Substitutions in a nanobody against a Helicobacter pyrophosphokinase

The target is Helicobacter 2-amino-4-hydroxy-6-hydroxymethyldihydropteridine pyrophosphokinase: MRALYFSYFFPYQRSIDSKLPYTITLGIGGNVGDCKRCFMHLWRWFMRNKNFSILSTSPIYQNPPFGYKNQNDFYNATITLATRLGVCEIFGLVFYLERRFGRPKKRAFKNAPRKLDLDIIFFNDLILKRPYLKIPHSKWHQRESVLVPLFLEYLTQKRWK

The starting nanobody, numbered sequentially along its chain, is: QVQLQESGGGLVQAGSSLRLACAATGSTSSINAMGWYRQAPGKQRGMVAIIILDVYTEYADSVKGRFTISRDNAKNTVYLQMNSLKPEDTATYYCHARSLSYGRRRVTITEYWGQGTQVTVSS

All structures and outcomes here come from computational prediction, not measurement.

Q: How does I50->L/L53->N/L100->F/S101->Y affect the nanobody's predicted affinity?

A: It falls sharply, and no reliable binding pose emerges. In the starting nanobody, CDR2's I50 rests on target W160 and L53 on target E144 and L147, while CDR3's L100 meets target W140, L150 and F151. S101 has no stable partner. Added polarity or bulk may disrupt this largely hydrophobic fit, but no single substitution can be blamed.

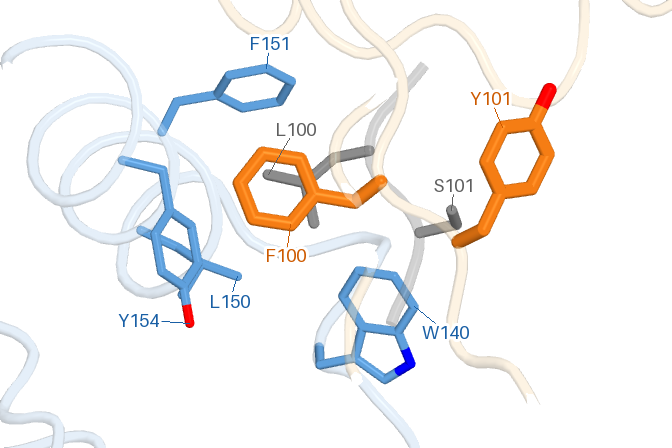
L100->F and S101->Y near target W140, L150, F151 and Y154, with old side chains gray, new ones orange and target residues blue. Each close-up shows one of several predicted models, with close polar atoms joined by dashes; the text goes by what most predictions agree on, which may be fewer bonds.

Q: Can V107->L out-bind the starting nanobody?

A: Yes, it is predicted to. This CDR3 valine touches target F122 and Y154. Leucine keeps both and also reaches L150, probably filling the hydrophobic patch better. Nearby, binder R104 and R105 gain backbone hydrogen bonds to target D125. This becomes the working design.

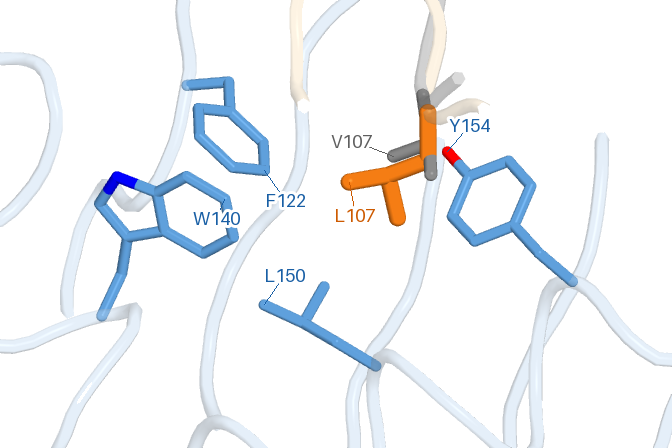
V107->L among target F122, W140, L150 and Y154.

Q: So if I introduce E58->D/L107->V, does binding go down?

A: Yes, predicted binding drops steeply. Returning to valine gives up target L150, and in CDR2 the shorter aspartate loses E58's hydrogen bond to target W160. The fall exceeds leucine's earlier gain, suggesting that both substitutions cost something.

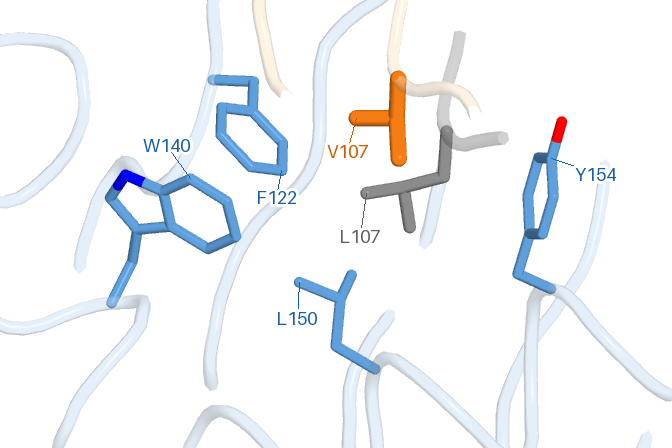
L107->V beside target F122, W140, L150 and Y154.

Q: If the working design acquires L100->F/G103->A, which way would binding move?

A: Probably nowhere, by the prediction. Phenylalanine keeps target W140 and F151 and trades L150 for L147, so this spot seems to accept either hydrophobic side chain. CDR3 position 103 only grazes target D125 either way. Neither substitution is kept.

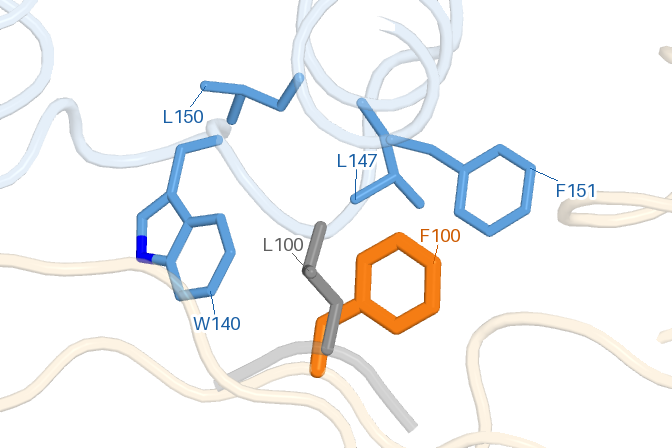
L100->F with target W140, L147, L150 and F151.

Q: Should I expect R98->L/R104->Y to boost binding?

A: No, expect a decline. In CDR3, R98 lies against target F151 and W160, whereas leucine meets F151, Y154 and L155. Y104 loses the backbone bond to target D125. The pose shifts and binder I50, I52 and E58 all let go of target W160, which may outweigh the new contacts.

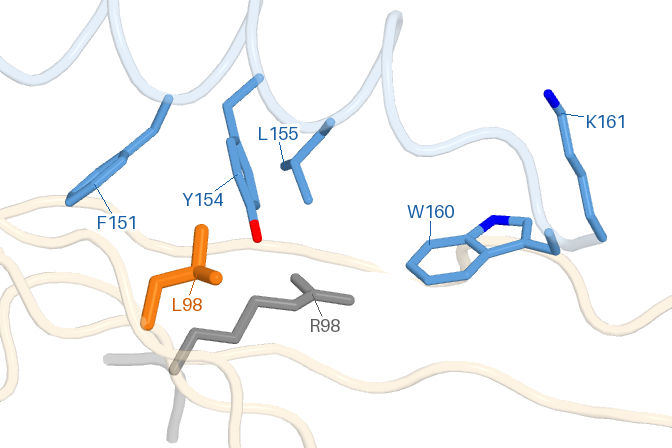
R98->L near target F151, Y154, L155 and W160.

Q: What does N32->R/V55->A do to predicted affinity?

A: It increases. In CDR1, arginine keeps asparagine's contacts with target L147 and F151 and extends to hydrogen-bond with the side chain and backbone of H141. The backbone of binder L100 also bonds to that histidine. In CDR2, alanine retains valine's contacts with target R2 and E144. The new bonds are a plausible cause, though arginine is not tested alone. Both substitutions join the working design.

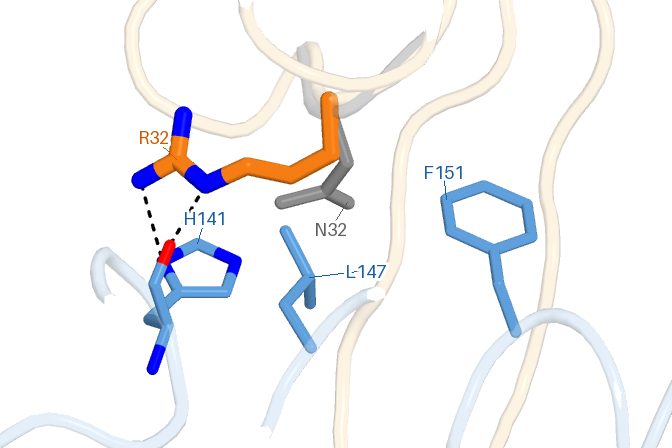
N32->R beside target H141, L147 and F151.

Q: Can the R98->Y/R105->Q variant out-bind the working design?

A: No, the prediction is a tie. Tyrosine keeps target F151 but not W160. Glutamine gives up R105's contacts with target P21, N124 and D125, while binder Y102 gains a hydrogen bond to the backbone of target L126. The gains may offset the losses, and the working design stays unchanged.

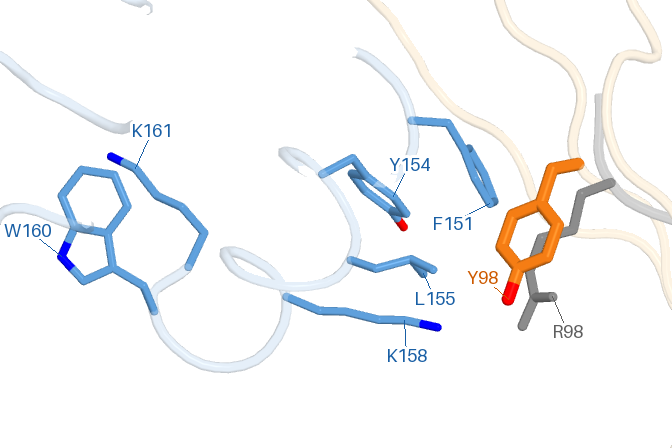
R98->Y near target F151, Y154, L155 and W160.

Q: So if I introduce L53->S/Y56->L, does binding go down?

A: Yes, it drops in the model. Both CDR2 positions keep their target partners, E144 and L147 for 53, and L4, Y61 and V148 for 56. Smaller side chains may cover them less fully. Binder R32 and L100 also lose hydrogen bonds to target H141, so the damage seems to spread to other loops.

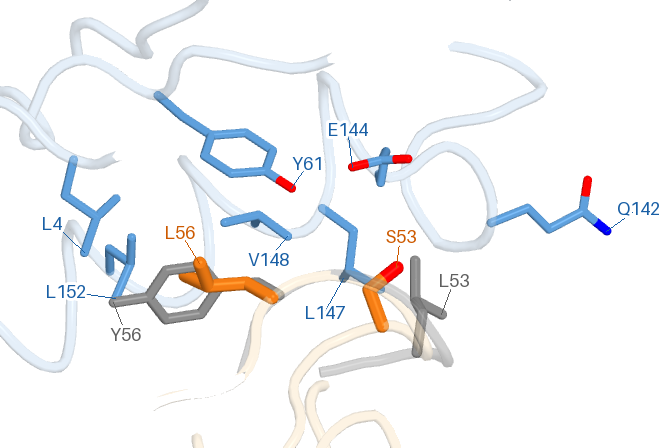
Y56->L and L53->S with target L4, Y61, E144, L147 and V148.

Q: Suppose the working design acquires I50->T/A55->K/Y56->M/S101->M. Which way would binding move?

A: Far downward, most likely, with no dependable pose predicted. Threonine puts a polar group where I50 meets target W160, lysine brings positive charge near target R2, and methionine removes the ring lying on target Y61. Any could matter, while S101 only brushes target W140.

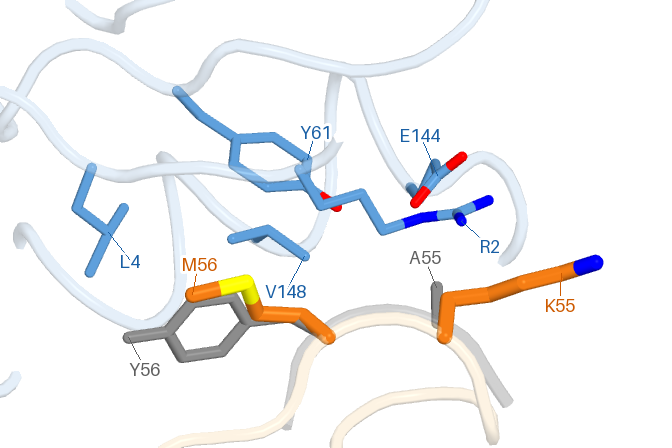
Y56->M and A55->K near target R2, L4, Y61, E144 and V148.

Q: Should I expect A33->I/S101->L/G103->A/R104->H to boost binding?

A: Yes, a boost is predicted. CDR1's I33 offers more hydrophobic surface than alanine to target F151. Positions 101 and 103 stay peripheral, and H104 preserves the backbone bond to target D125. Binder I52, L53 and Y102 pick up target L147, R143 and N124 respectively, although L100 loses target W140 and L107 loses F122. Credit cannot be divided, and all four substitutions carry forward.

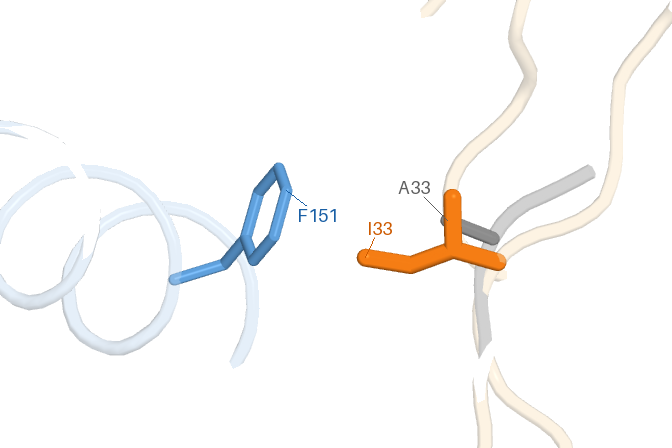
A33->I beside target F151.

Q: What is the effect of S29->I/R98->S on predicted affinity?

A: It decreases. CDR1's S29 hardly reaches target H141, and isoleucine finds no stable partner. Serine at 98 loses target F151, which arginine, leucine and tyrosine all reach. That lost contact is the likelier cause.

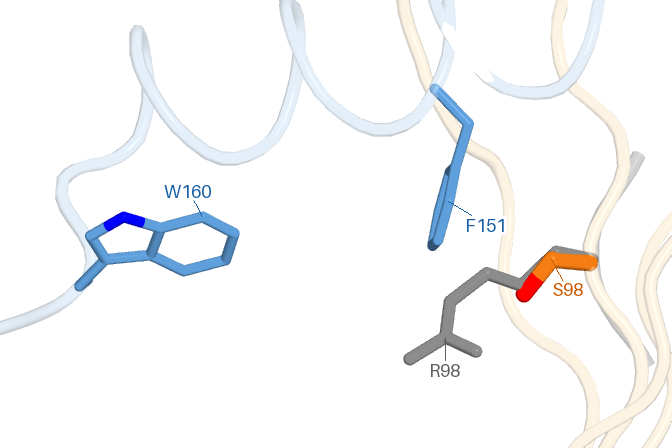
R98->S near target F151 and W160.

Q: Can the I33->V/L107->R variant out-bind the working design?

A: No, it is predicted to fall far short. Valine still touches target F151 and adds W160. Arginine forms a salt bridge with target E153 and keeps L150, but loses leucine's contacts with W140 and Y154. Binder I52 also leaves target L147 and F151, and R32 loses a bond to H141. The salt bridge seems a poor trade for this packing.

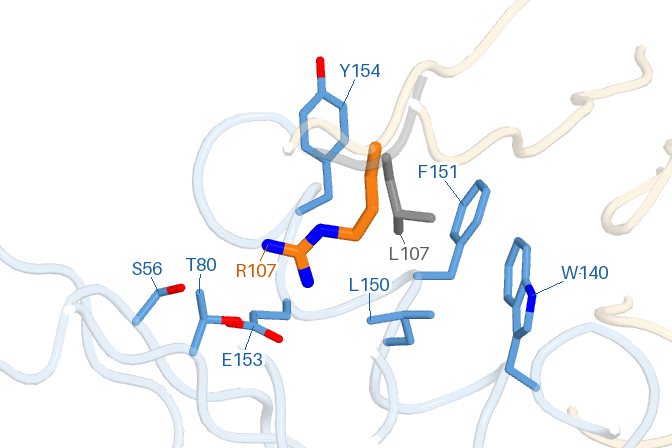
L107->R among target W140, L150, E153 and Y154.

Q: So if I introduce A55->S/L100->R, does binding go down?

A: Yes, predicted binding plunges, and the model cannot settle on a pose. Serine is a modest change beside target R2 and E144. Arginine is the stronger suspect, since it brings charge to where L100 nestles against target L147 and F151.

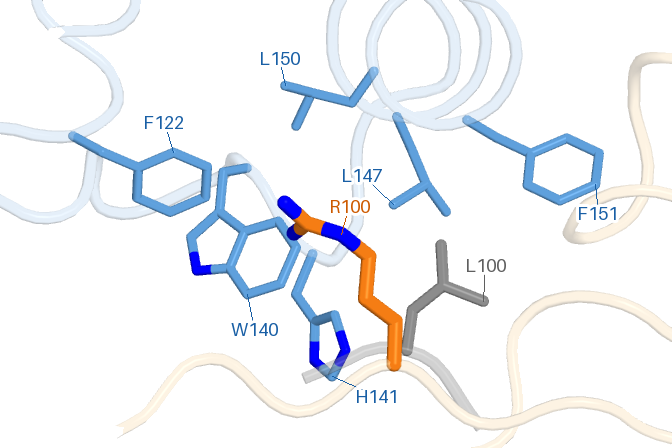
L100->R, laid onto the earlier design's pose, near target W140, H141, L147 and F151.

Q: If the working design acquires I52->V/L101->I, where would binding go?

A: It is predicted to stay flat. In CDR2, valine retains isoleucine's contacts with target L147, V148 and F151, while position 101 still only skims target W140. These conservative substitutions appear tolerated, but neither is kept.

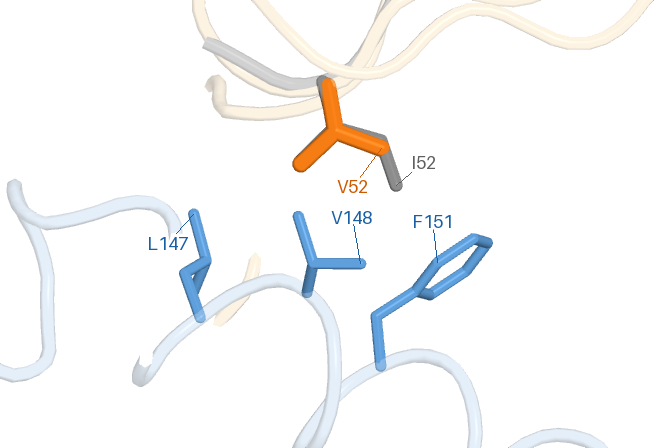
I52->V against target L147, V148 and F151.

Q: Should I expect I52->L/A55->S/L101->S/L107->I to boost binding?

A: No, a decline is expected. Binder L52 and L100 both lose target L147, and S55 loosens from target R2 and E144. I107 trades target L150 for F122, while 101 stays peripheral. Since valine and isoleucine at 52 both can reach L147, branching near the backbone may help, though the other substitutions cloud that reading.

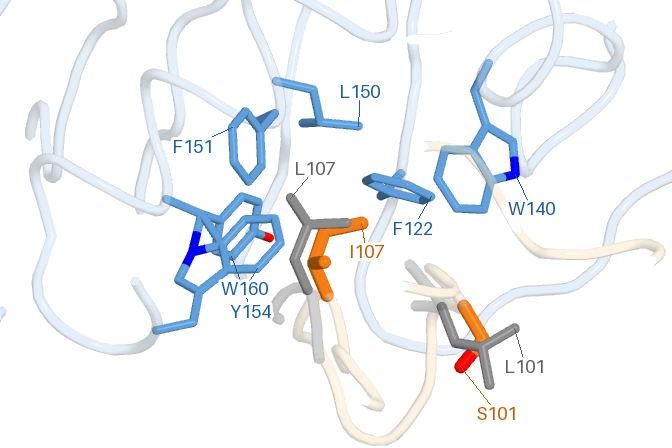
L107->I and L101->S near target F122, W140, L150 and Y154.

Q: How does A103->R affect predicted affinity?

A: There is no discernible effect. Target D125 offers an opposite charge, but arginine only grazes it, as alanine does, and no salt bridge appears. Alanine stays.

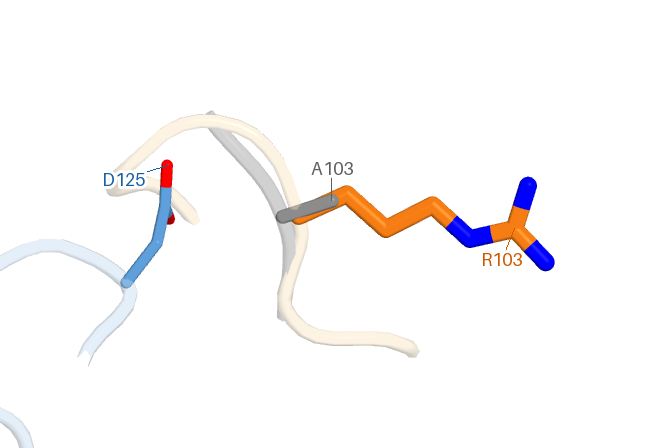
A103->R near target D125.

Q: Can the L53->K/R105->K variant out-bind the working design?

A: No, it falls short in the prediction. K53 keeps target L147 but exchanges R143 and E144 for Q142, and binder I52 and L100 lose L147. K105 holds target N124 and D125 but releases P21 and T23. Glutamine at 105 lost more in a design that tied, so position 53 is the likelier culprit.

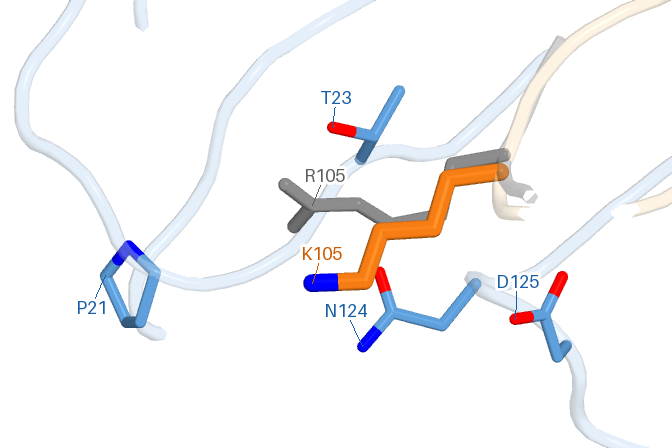
R105->K with target P21, T23, N124 and D125.

Q: So if I introduce R32->T/L53->W/Y56->T/R105->S, does binding go down?

A: Yes, predicted binding drops heavily, leaving no trustworthy pose. Threonine is probably too short to replace R32 at target H141 or Y56 at target L4, Y61 and V148. Tryptophan may crowd target E144 and L147, and serine lacks R105's reach toward target P21. Their separate effects are unknown.

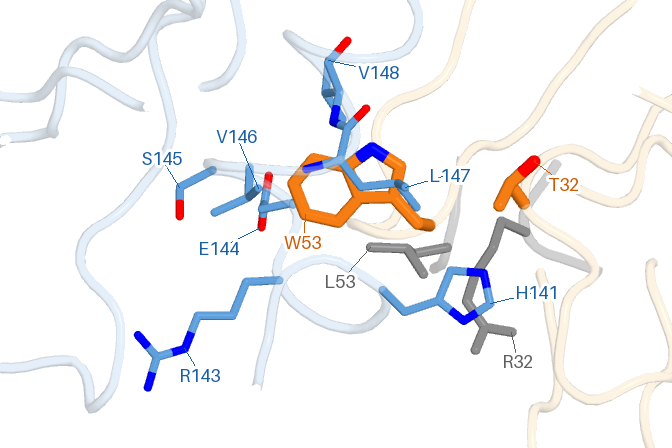
L53->W and R32->T, laid onto the earlier design's pose, near target H141, R143, E144 and L147.

The best design carries N32->R/A33->I/V55->A/S101->L/G103->A/R104->H/V107->L and is predicted to bind far better than the start, with a confidently modelled interface.

Its sequence is: QVQLQESGGGLVQAGSSLRLACAATGSTSSIRIMGWYRQAPGKQRGMVAIIILDAYTEYADSVKGRFTISRDNAKNTVYLQMNSLKPEDTATYYCHARSLLYAHRRLTITEYWGQGTQVTVSS

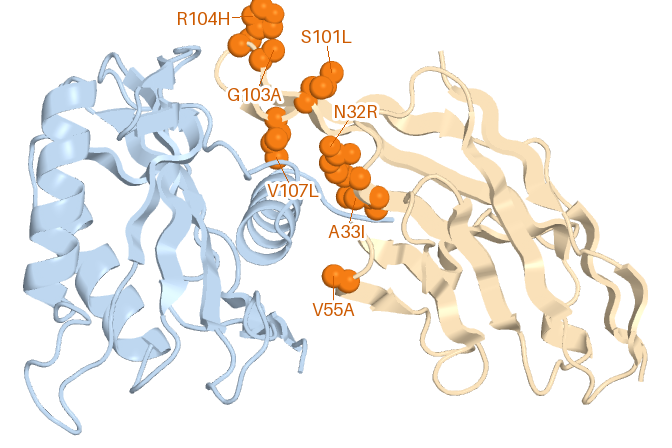
The final complex, with the target pale blue, the binder pale orange and side chains that differ from the start as orange spheres.

The predictions favor hydrophobic coverage of the target's helical residues L147, V148, L150, F151 and Y154. On the binder, that means leucine at 107, leucine or phenylalanine at 100, isoleucine or valine at 52, and leucine at 53. I33, I109 and a sizeable side chain at 98 help cover target F151, while Y56 lies across target L4, Y61 and V148.

Around that patch, they favor binder R32 reaching target H141, and CDR3 hydrogen bonds to target N124 and D125. Binder positions 101 and 103 appear permissive, and alanine suffices at 55. They disfavor designs that put charge at 53, 100 or 107, even with a new salt bridge, and those that shorten the side chains at 56, 58 or 107 or put serine at 98. Most of these substitutions come in groups, so the clearest single lesson is the predicted gain from leucine over valine at 107.